Side-chain swaps in a nanobody designed against an antibiotic biosynthesis monooxygenase

The target, an antibiotic biosynthesis monooxygenase from Chloroflexota (possibly one domain of it), presents a chemically mixed site. Its helices set lysines and histidines beside hydrophobic side chains, while a neighboring strand offers aliphatic residues, a glutamate and backbone polar groups. A binder must cover the nonpolar patches without leaving buried charges or polar groups unpartnered. All structures and outcomes here are computed, and none is measured experimentally.

Target sequence: MFVVCNRVSIHPDHAPQFEAMFMSRAHKVDQMPGFVSFQLLKPMKASDGYVVMVTWESKEHYHAWLKSESFHQGHSRTGSLPEGTMTSPQTIELYELLEHTRAEVS

Starting nanobody: QVQLVESGGGLVQAGGSLTLSCVASGRTSILLTMGWFRQAPGKEREFVAAIQLQRGPTNYADSVKGRFTISRDDAKNTVYLQMNSLKPEETAVYYCAASFDFDVSENPKDYDYWGQGTQVTVSS

The two are predicted to dock like this:
Amino acid sequence: MFVVCNRVSIHPDHAPQFEAMFMSRAHKVDQMPGFVSFQLLKPMKASDGYVVMVTWESKEHYHAWLKSESFHQGHSRTGSLPEGTMTSPQTIELYELLEHTRAEVS
Amino acid sequence: QVQLVESGGGLVQAGGSLTLSCVASGRTSILLTMGWFRQAPGKEREFVAAIQLQRGPTNYADSVKGRFTISRDDAKNTVYLQMNSLKPEETAVYYCAASFDFDVSENPKDYDYWGQGTQVTVSS
């Protein structure tokens, strides 16, 4: 499996609008071929950034999503956030998932 | 919806210098690597140089090491190729390429977007 992390530094005054936007967008990417999971991580330490983490079955599925109409439509709404919401350029990180152990559901 | 536009090509005498520019537009935030390839008439497209856009590792073809420098201006979404000590055999169309991956790859098949090219002619 293939994991994509997008790290973003968010101005505290704009964090609620940022969180609401991504919570409403999460359910569009989950319809894409090869989608596994979406996680939005809020930093507990002020100097850390938010992490948007999407897990895919393969790198090829991620690349296909980047070229898709669903991706382009979903990202046309990013400009609705207030100016200055991101305090630094985003950082994209790519990972091969070597192990994913989950708790048993009782 | 990424577009790459090269500029800066032209005619230069052997031993001279040129700077090529590649401006990326559209959804450029998904691009992680940009590079330069060249193609002389009747030849295969060959690797020249590539740069990783977030943390800047570079790769150069052996034939251009020490003479060519790839660099970037993130504010302008632009990648540059400074070409010094040019040789007549470096006459070619120079293409900008971009990729979703961090690999500063020499393989054209690893690049997802391409520009239209700019002609460089080196006279003897």
């Amino acid at each position: 499996m293939f994991v994509v992390c997008n790290r973003v530094s968010i101005h505290p005054d704009h964090a609620p609008q940022f969180e609401a936007m991504f919570m409403s967008r999460a359910h569009k990417v989950d319809q894409m071929p090869g989608f596994v999971s979406f996680q939005l991580l809020k930093p507990m330490k002020a100097s850390d950034g938010y992490v948007v983490m999407v897990t895919w079955e393969s790198k090829e599925h991620y690349h296909a999503w980047l070229k898709s109409e669903s991706f382009h439509q979903g990202h046309s709404r990013t400009g609705s956030l207030p100016e200055g919401t991101m305090t630094s350029p985003q950082t994209i990180e790519l990972y091969e998932l070597l192990e994913h152990t989950r708790a048993e559901v009782s | 919806q990424v577009q790459l536009v090269e500029s800066g090509g032209g005619l230069v005498q052997a031993g001279g210098s040129l700077t090529l520019s590649c401006v990326a537009s559209g959804r450029t935030s998904i691009l992680l690597t940009m590079g330069w390839f060249r193609q002389a008439p009747g030849k295969e497209r060959e690797f020249v140089a590539a740069i990783q856009l977030q943390r800047g590792p570079t790769n150069y073809a052996d034939s251009v090491k020490g003479r060519f420098t790839i660099s970037r201006d993130d504010a302008k979404n632009t990648v540059y190729l400074q070409m010094n000590s040019l040789k007549p055999e470096e006459t070619a169309v120079y293409y900008c390429a971009a990729s979703f991956d961090f690999d500063v790859s020499e393989n054209p098949k690893d690049y997802d977007y391409w520009g239209q090219g700019t002609q460089v002619t080196v006279s003897s």

Numbering is sequential along each chain, rather than by an antibody scheme. In the starting model, CDR1 places R27 against target F71, H72 and H75, I30 against L66 and F71, and L32 against I92 and L94. Q54 in CDR2 lies on the target strand at T91 and I92. In CDR3, F100 meets target H63, L66 and K67, D101 pairs with K59, and F102 covers E93 and L94. Each variant is made from, and compared with, the best design so far, called the incumbent.

1. F102N, in CDR3, outperforms the starting design in silico. The phenylalanine rests on target E93 and L94, whereas the asparagine only grazes L94. Reduced contact does not itself explain the gain, but a small polar residue may sit more easily beside the glutamate than an aromatic ring does. N102 is carried forward.

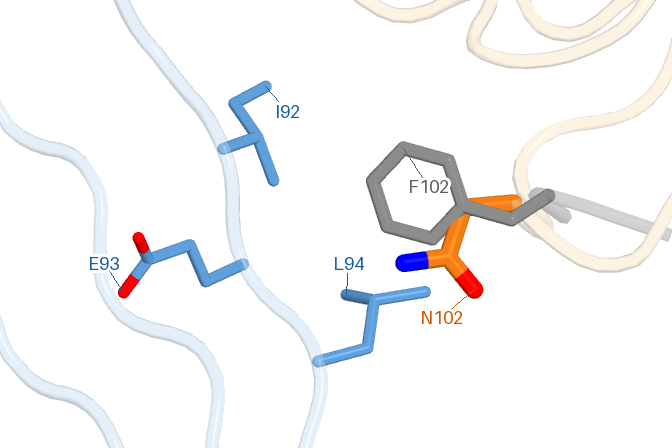
F102N near target I92, E93 and L94, with the old side chain gray, the new one orange and target residues blue. Throughout, dashed lines are the polar contacts of just the one model drawn; the discussion ignores those that don't recur across predictions.

2. Q54H with D112Y ranks lower than the incumbent. Q54 touches target T91 and hydrogen-bonds to the I92 backbone; the histidine holds no stable contact. In CDR3, Y112 lies against target K67, which the aspartate only brushes, while binder S29 loses its backbone hydrogen bond to target Q90. Weaker anchoring around the strand is a plausible cause, although the swaps cannot be separated here.

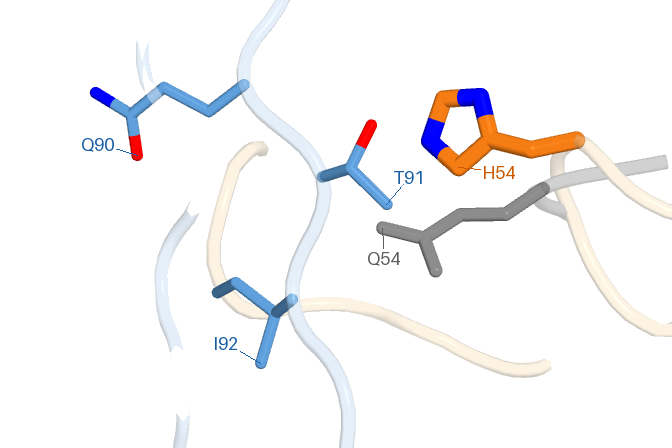
Q54H near target Q90, T91 and I92.

3. L32Y with F100P is predicted to be strongly deleterious. The leucine covers target I92 and L94, and the phenylalanine covers H63, L66 and K67; with both replaced, no reliable binding arrangement emerges. Tyrosine adds bulk and proline restricts the loop backbone, so either could be responsible.

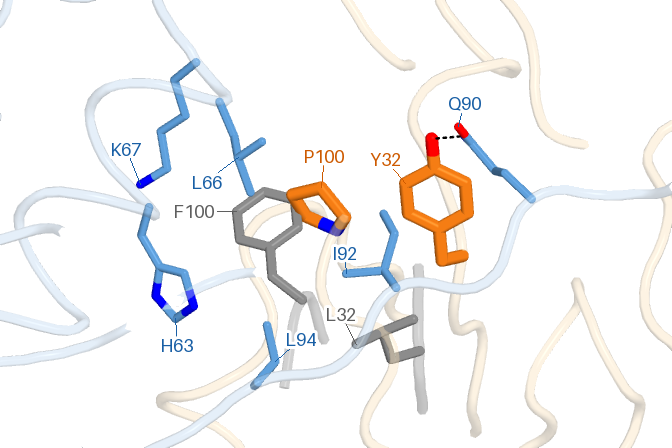
F100P and L32Y with target H63, L66, K67, Q90, I92 and L94.

4. S29N with D101L underperforms by a wide margin in silico. In the incumbent, the S29 backbone bonds to target Q90 and D101 forms a salt bridge with target K59. The variant cannot be placed with confidence. Leucine cannot balance the lysine's charge, which suggests an explanation, but the CDR1 swap may also contribute.

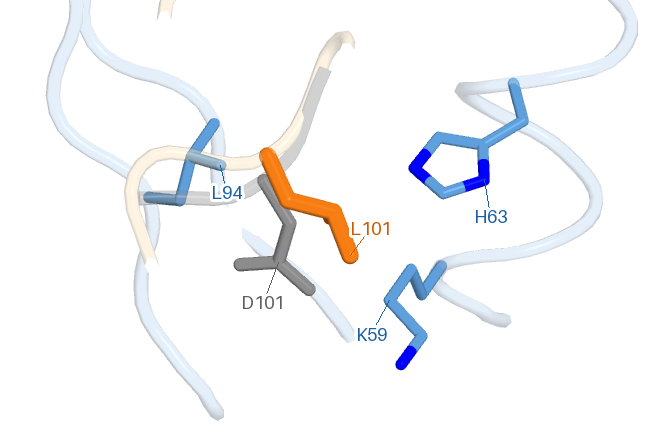
D101L near target K59, H63 and L94.

5. Q54R ranks lower. The arginine keeps neither the glutamine's contact with target T91 nor its hydrogen bond to the I92 backbone, and a new bond from binder S29 to target Q90 does not make up the difference. Hydrogen-bond donors alone seem insufficient here; reach and geometry probably matter too.

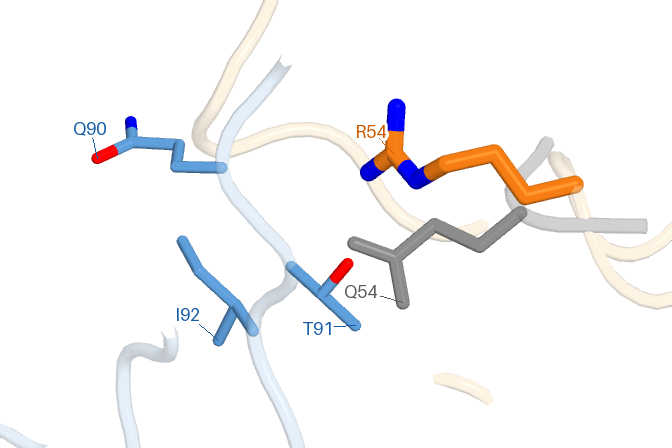
Q54R near target Q90, T91 and I92.

6. F100I is predicted to be neutral. Isoleucine retains target H63 and L66 but gives up K67, and the binder also loses the contacts of S29 with target Q90 and of L32 with target L94. An aromatic ring appears dispensable on this helix. The incumbent is unchanged.

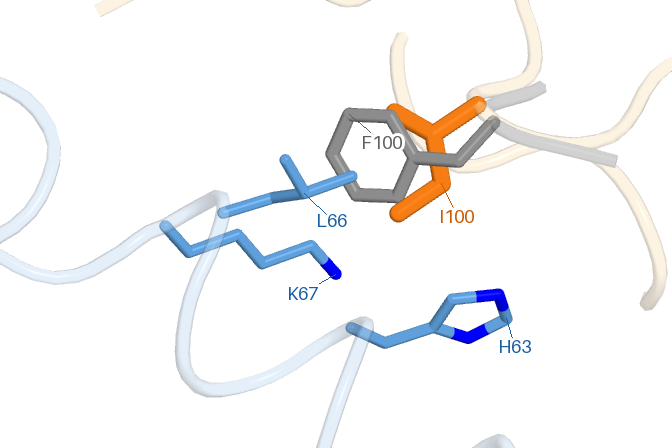
F100I near target H63, L66 and K67.

7. S29I with L32I, both in CDR1, ranks far lower. The incumbent's contacts from these positions, to target Q90 and to I92 and L94 respectively, give way to an uncertain placement. Both swaps introduce branching next to the backbone, which might distort the loop, but neither is tested alone.

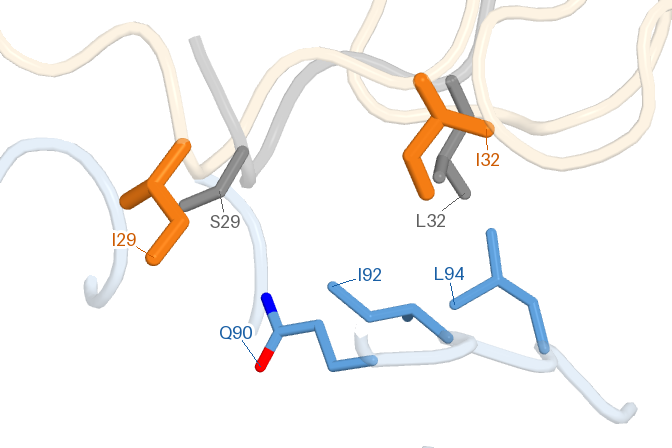
L32I and S29I with target Q90, I92 and L94.

8. L32I with Y113R is predicted to be strongly deleterious, and the model again finds no dependable binding mode. Y113, in CDR3, makes only glancing contact with target K67, though an arginine there could repel that lysine. The recurrence of L32I suggests that target I92 and L94 select for shape as well as hydrophobicity, without proving it.

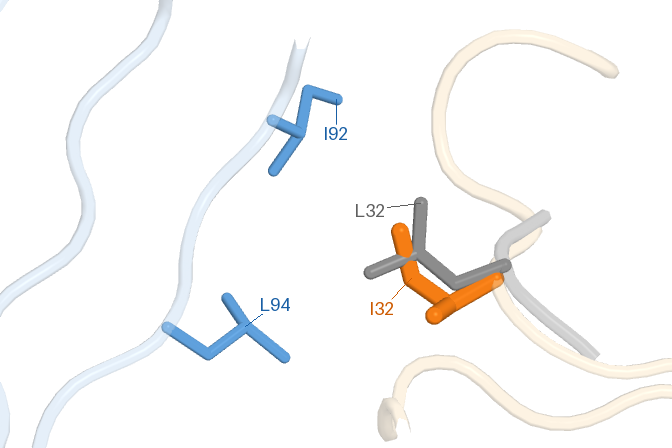
L32I near target I92 and L94.

9. Q54L greatly underperforms the incumbent in silico, leaving the complex poorly defined. Leucine is close to glutamine in size but has no side-chain group that can bond to the target I92 backbone. This single swap suggests that nonpolar bulk is a poor substitute for the amide.

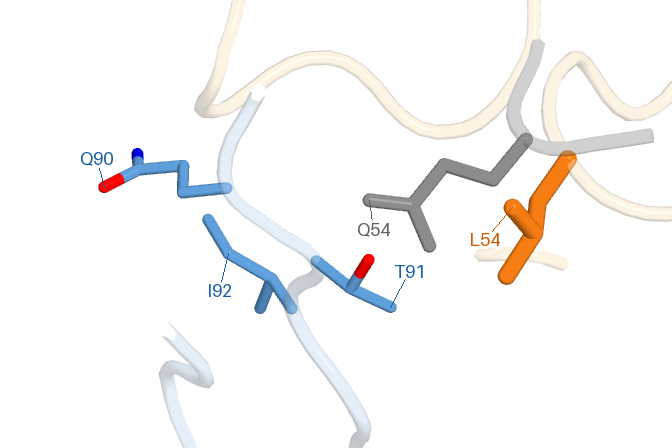
Q54L near target Q90, T91 and I92.

10. Q54G ranks lower and also lacks a trustworthy placement. Glycine removes the side chain that meets target T91 and I92, and may loosen CDR2. Together with the histidine, arginine and leucine variants, this points to a specific fit between glutamine and the strand.

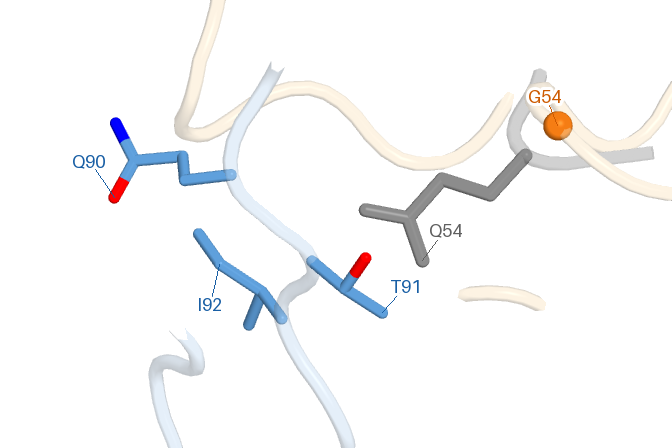
Q54G near target Q90, T91 and I92.

11. F100L is predicted to be beneficial. Like isoleucine, leucine keeps target H63 and L66 while releasing K67, and the S29 backbone bond to target Q90 again disappears. The contacts do not clearly explain why leucine ranks above both alternatives; its shape may simply fit the helix better. L100 joins N102 in the incumbent.

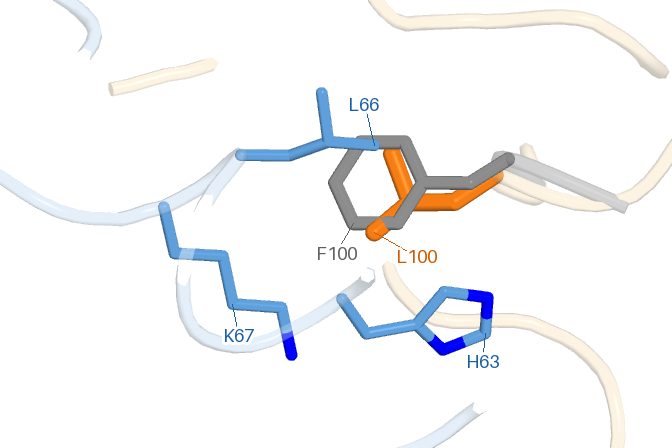
F100L near target H63, L66 and K67.

12. R27T with D112S leaves the ranking essentially unchanged. Threonine hydrogen-bonds to target H72, against which the arginine packs. Serine skims target K67, while the aspartate lightly touches both H63 and K67. These positions may tolerate small polar residues, or the effects may cancel. Neither swap is kept.

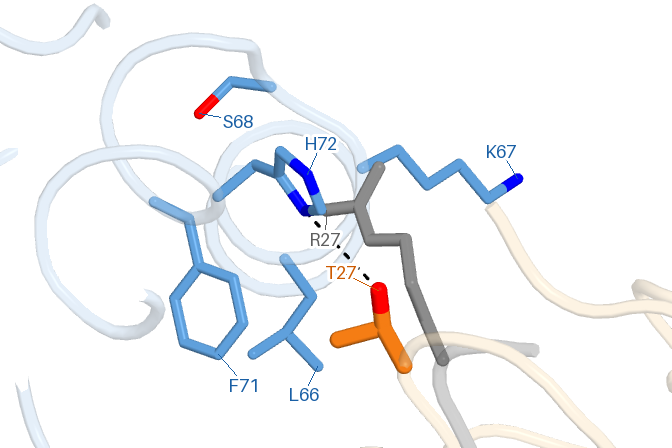
R27T with target L66, K67, S68, F71 and H72.

13. E106R, in CDR3, is predicted to be neutral and is not retained. Neither side chain makes lasting contact with the target, which probably explains why even a charge reversal has so little effect.

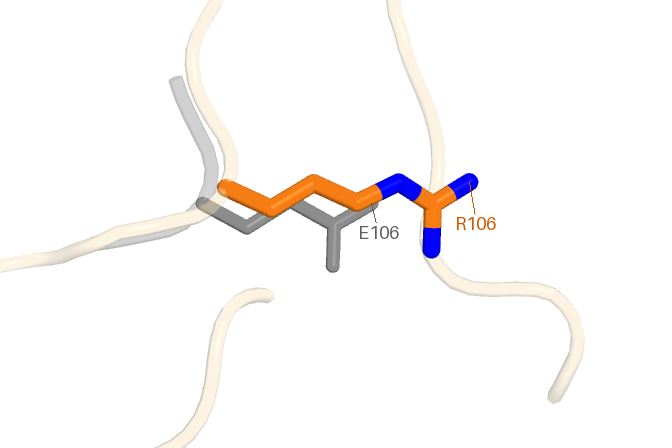
E106R, with no target residue close enough to be drawn.

14. N102Y ranks far lower. The asparagine now rests on target L94; tyrosine preserves that contact and adds hydrogen bonds to the backbone of I92 and L94. The added bonds do not account for the decline. Since phenylalanine also ranks below asparagine, a large ring may be awkward to accommodate here.

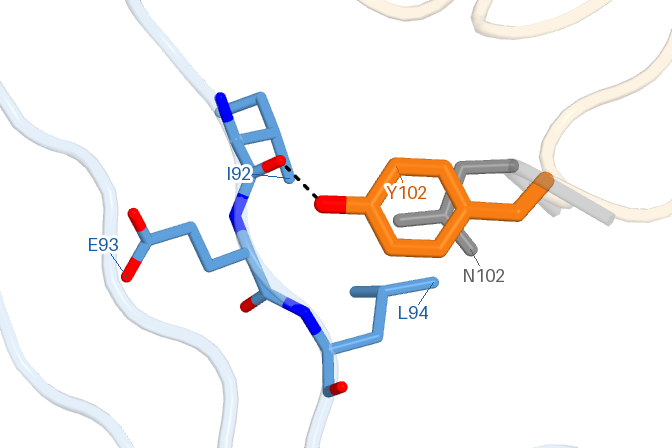
N102Y near target I92, E93 and L94.

15. L32W underperforms severely in silico. Leucine sits against target I92 in the incumbent, but with tryptophan no credible complex is modelled. The indole is probably too large for this spot, in keeping with the poor ranking of every variant that replaces L32.

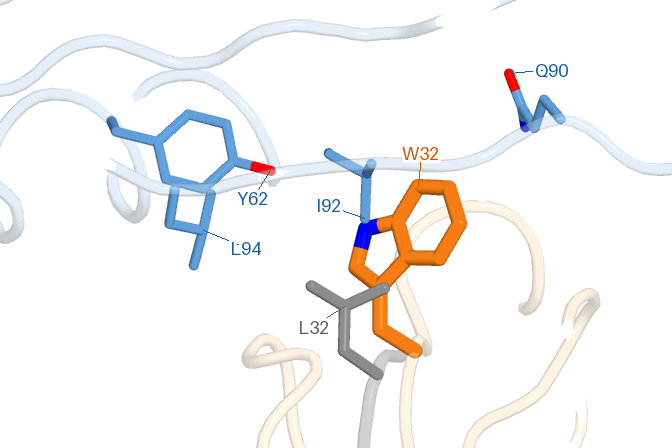
L32W with target Y62, Q90, I92 and L94.

16. Q52D with D112E outperforms the incumbent in silico. Position 52, in CDR2, has no persistent target contact before or after. At 112, glutamate lies along target K67 and forms a salt bridge with it, where aspartate only grazes H63 and K67. The extra methylene plausibly brings the charge within reach, although a contribution from Q52D cannot be excluded. Both swaps are kept.

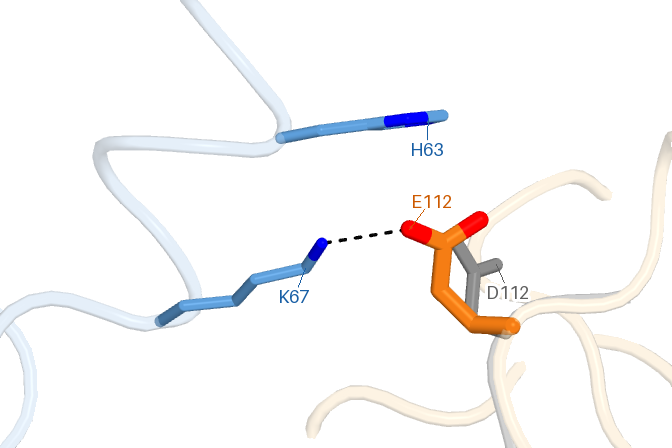
D112E near target H63 and K67.

The best design overall carries Q52D, F100L, F102N and D112E. It ranks far higher than the starting nanobody, and its predicted interface is of moderate confidence.

Final nanobody: QVQLVESGGGLVQAGGSLTLSCVASGRTSILLTMGWFRQAPGKEREFVAAIDLQRGPTNYADSVKGRFTISRDDAKNTVYLQMNSLKPEETAVYYCAASLDNDVSENPKDYEYWGQGTQVTVSS

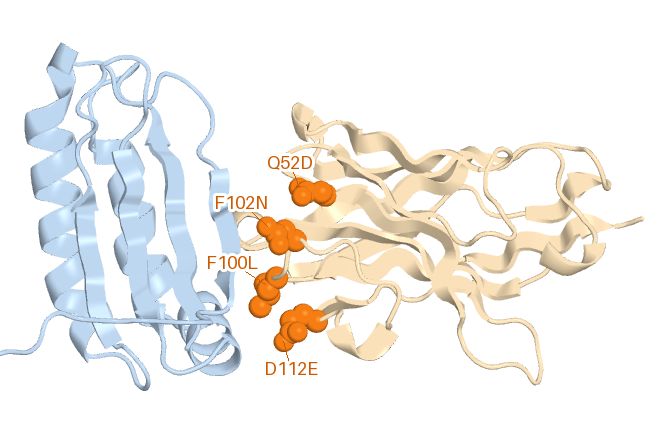
The final complex, with the target pale blue, the binder pale orange and side chains that differ from the start as orange spheres.

The predictions favor a binder that covers this site with moderately sized aliphatic side chains and meets its lysines with acids. Leucine is preferred at binder position 100, against target H63 and L66, and at 32, against I92 and L94, while I30 covers L66 and F71. Glutamine at 54 supplies the hydrogen bond to the target I92 backbone, and a small polar asparagine suits 102, beside L94. Binder D101 pairs with target K59 and hydrogen-bonds to H63, and E112 reaches K67, though neither acid is tested in isolation. In the final model, binder R27 and R55 also form salt bridges with target E69 and E93, respectively, whose importance is not established.

The predictions argue against aromatic bulk at 32 or 102 and against replacing Q54. With less certainty, they also disfavor isoleucine at 32, proline at 100 and loss of the acid at 101. Fit appears to matter more than additional contacts.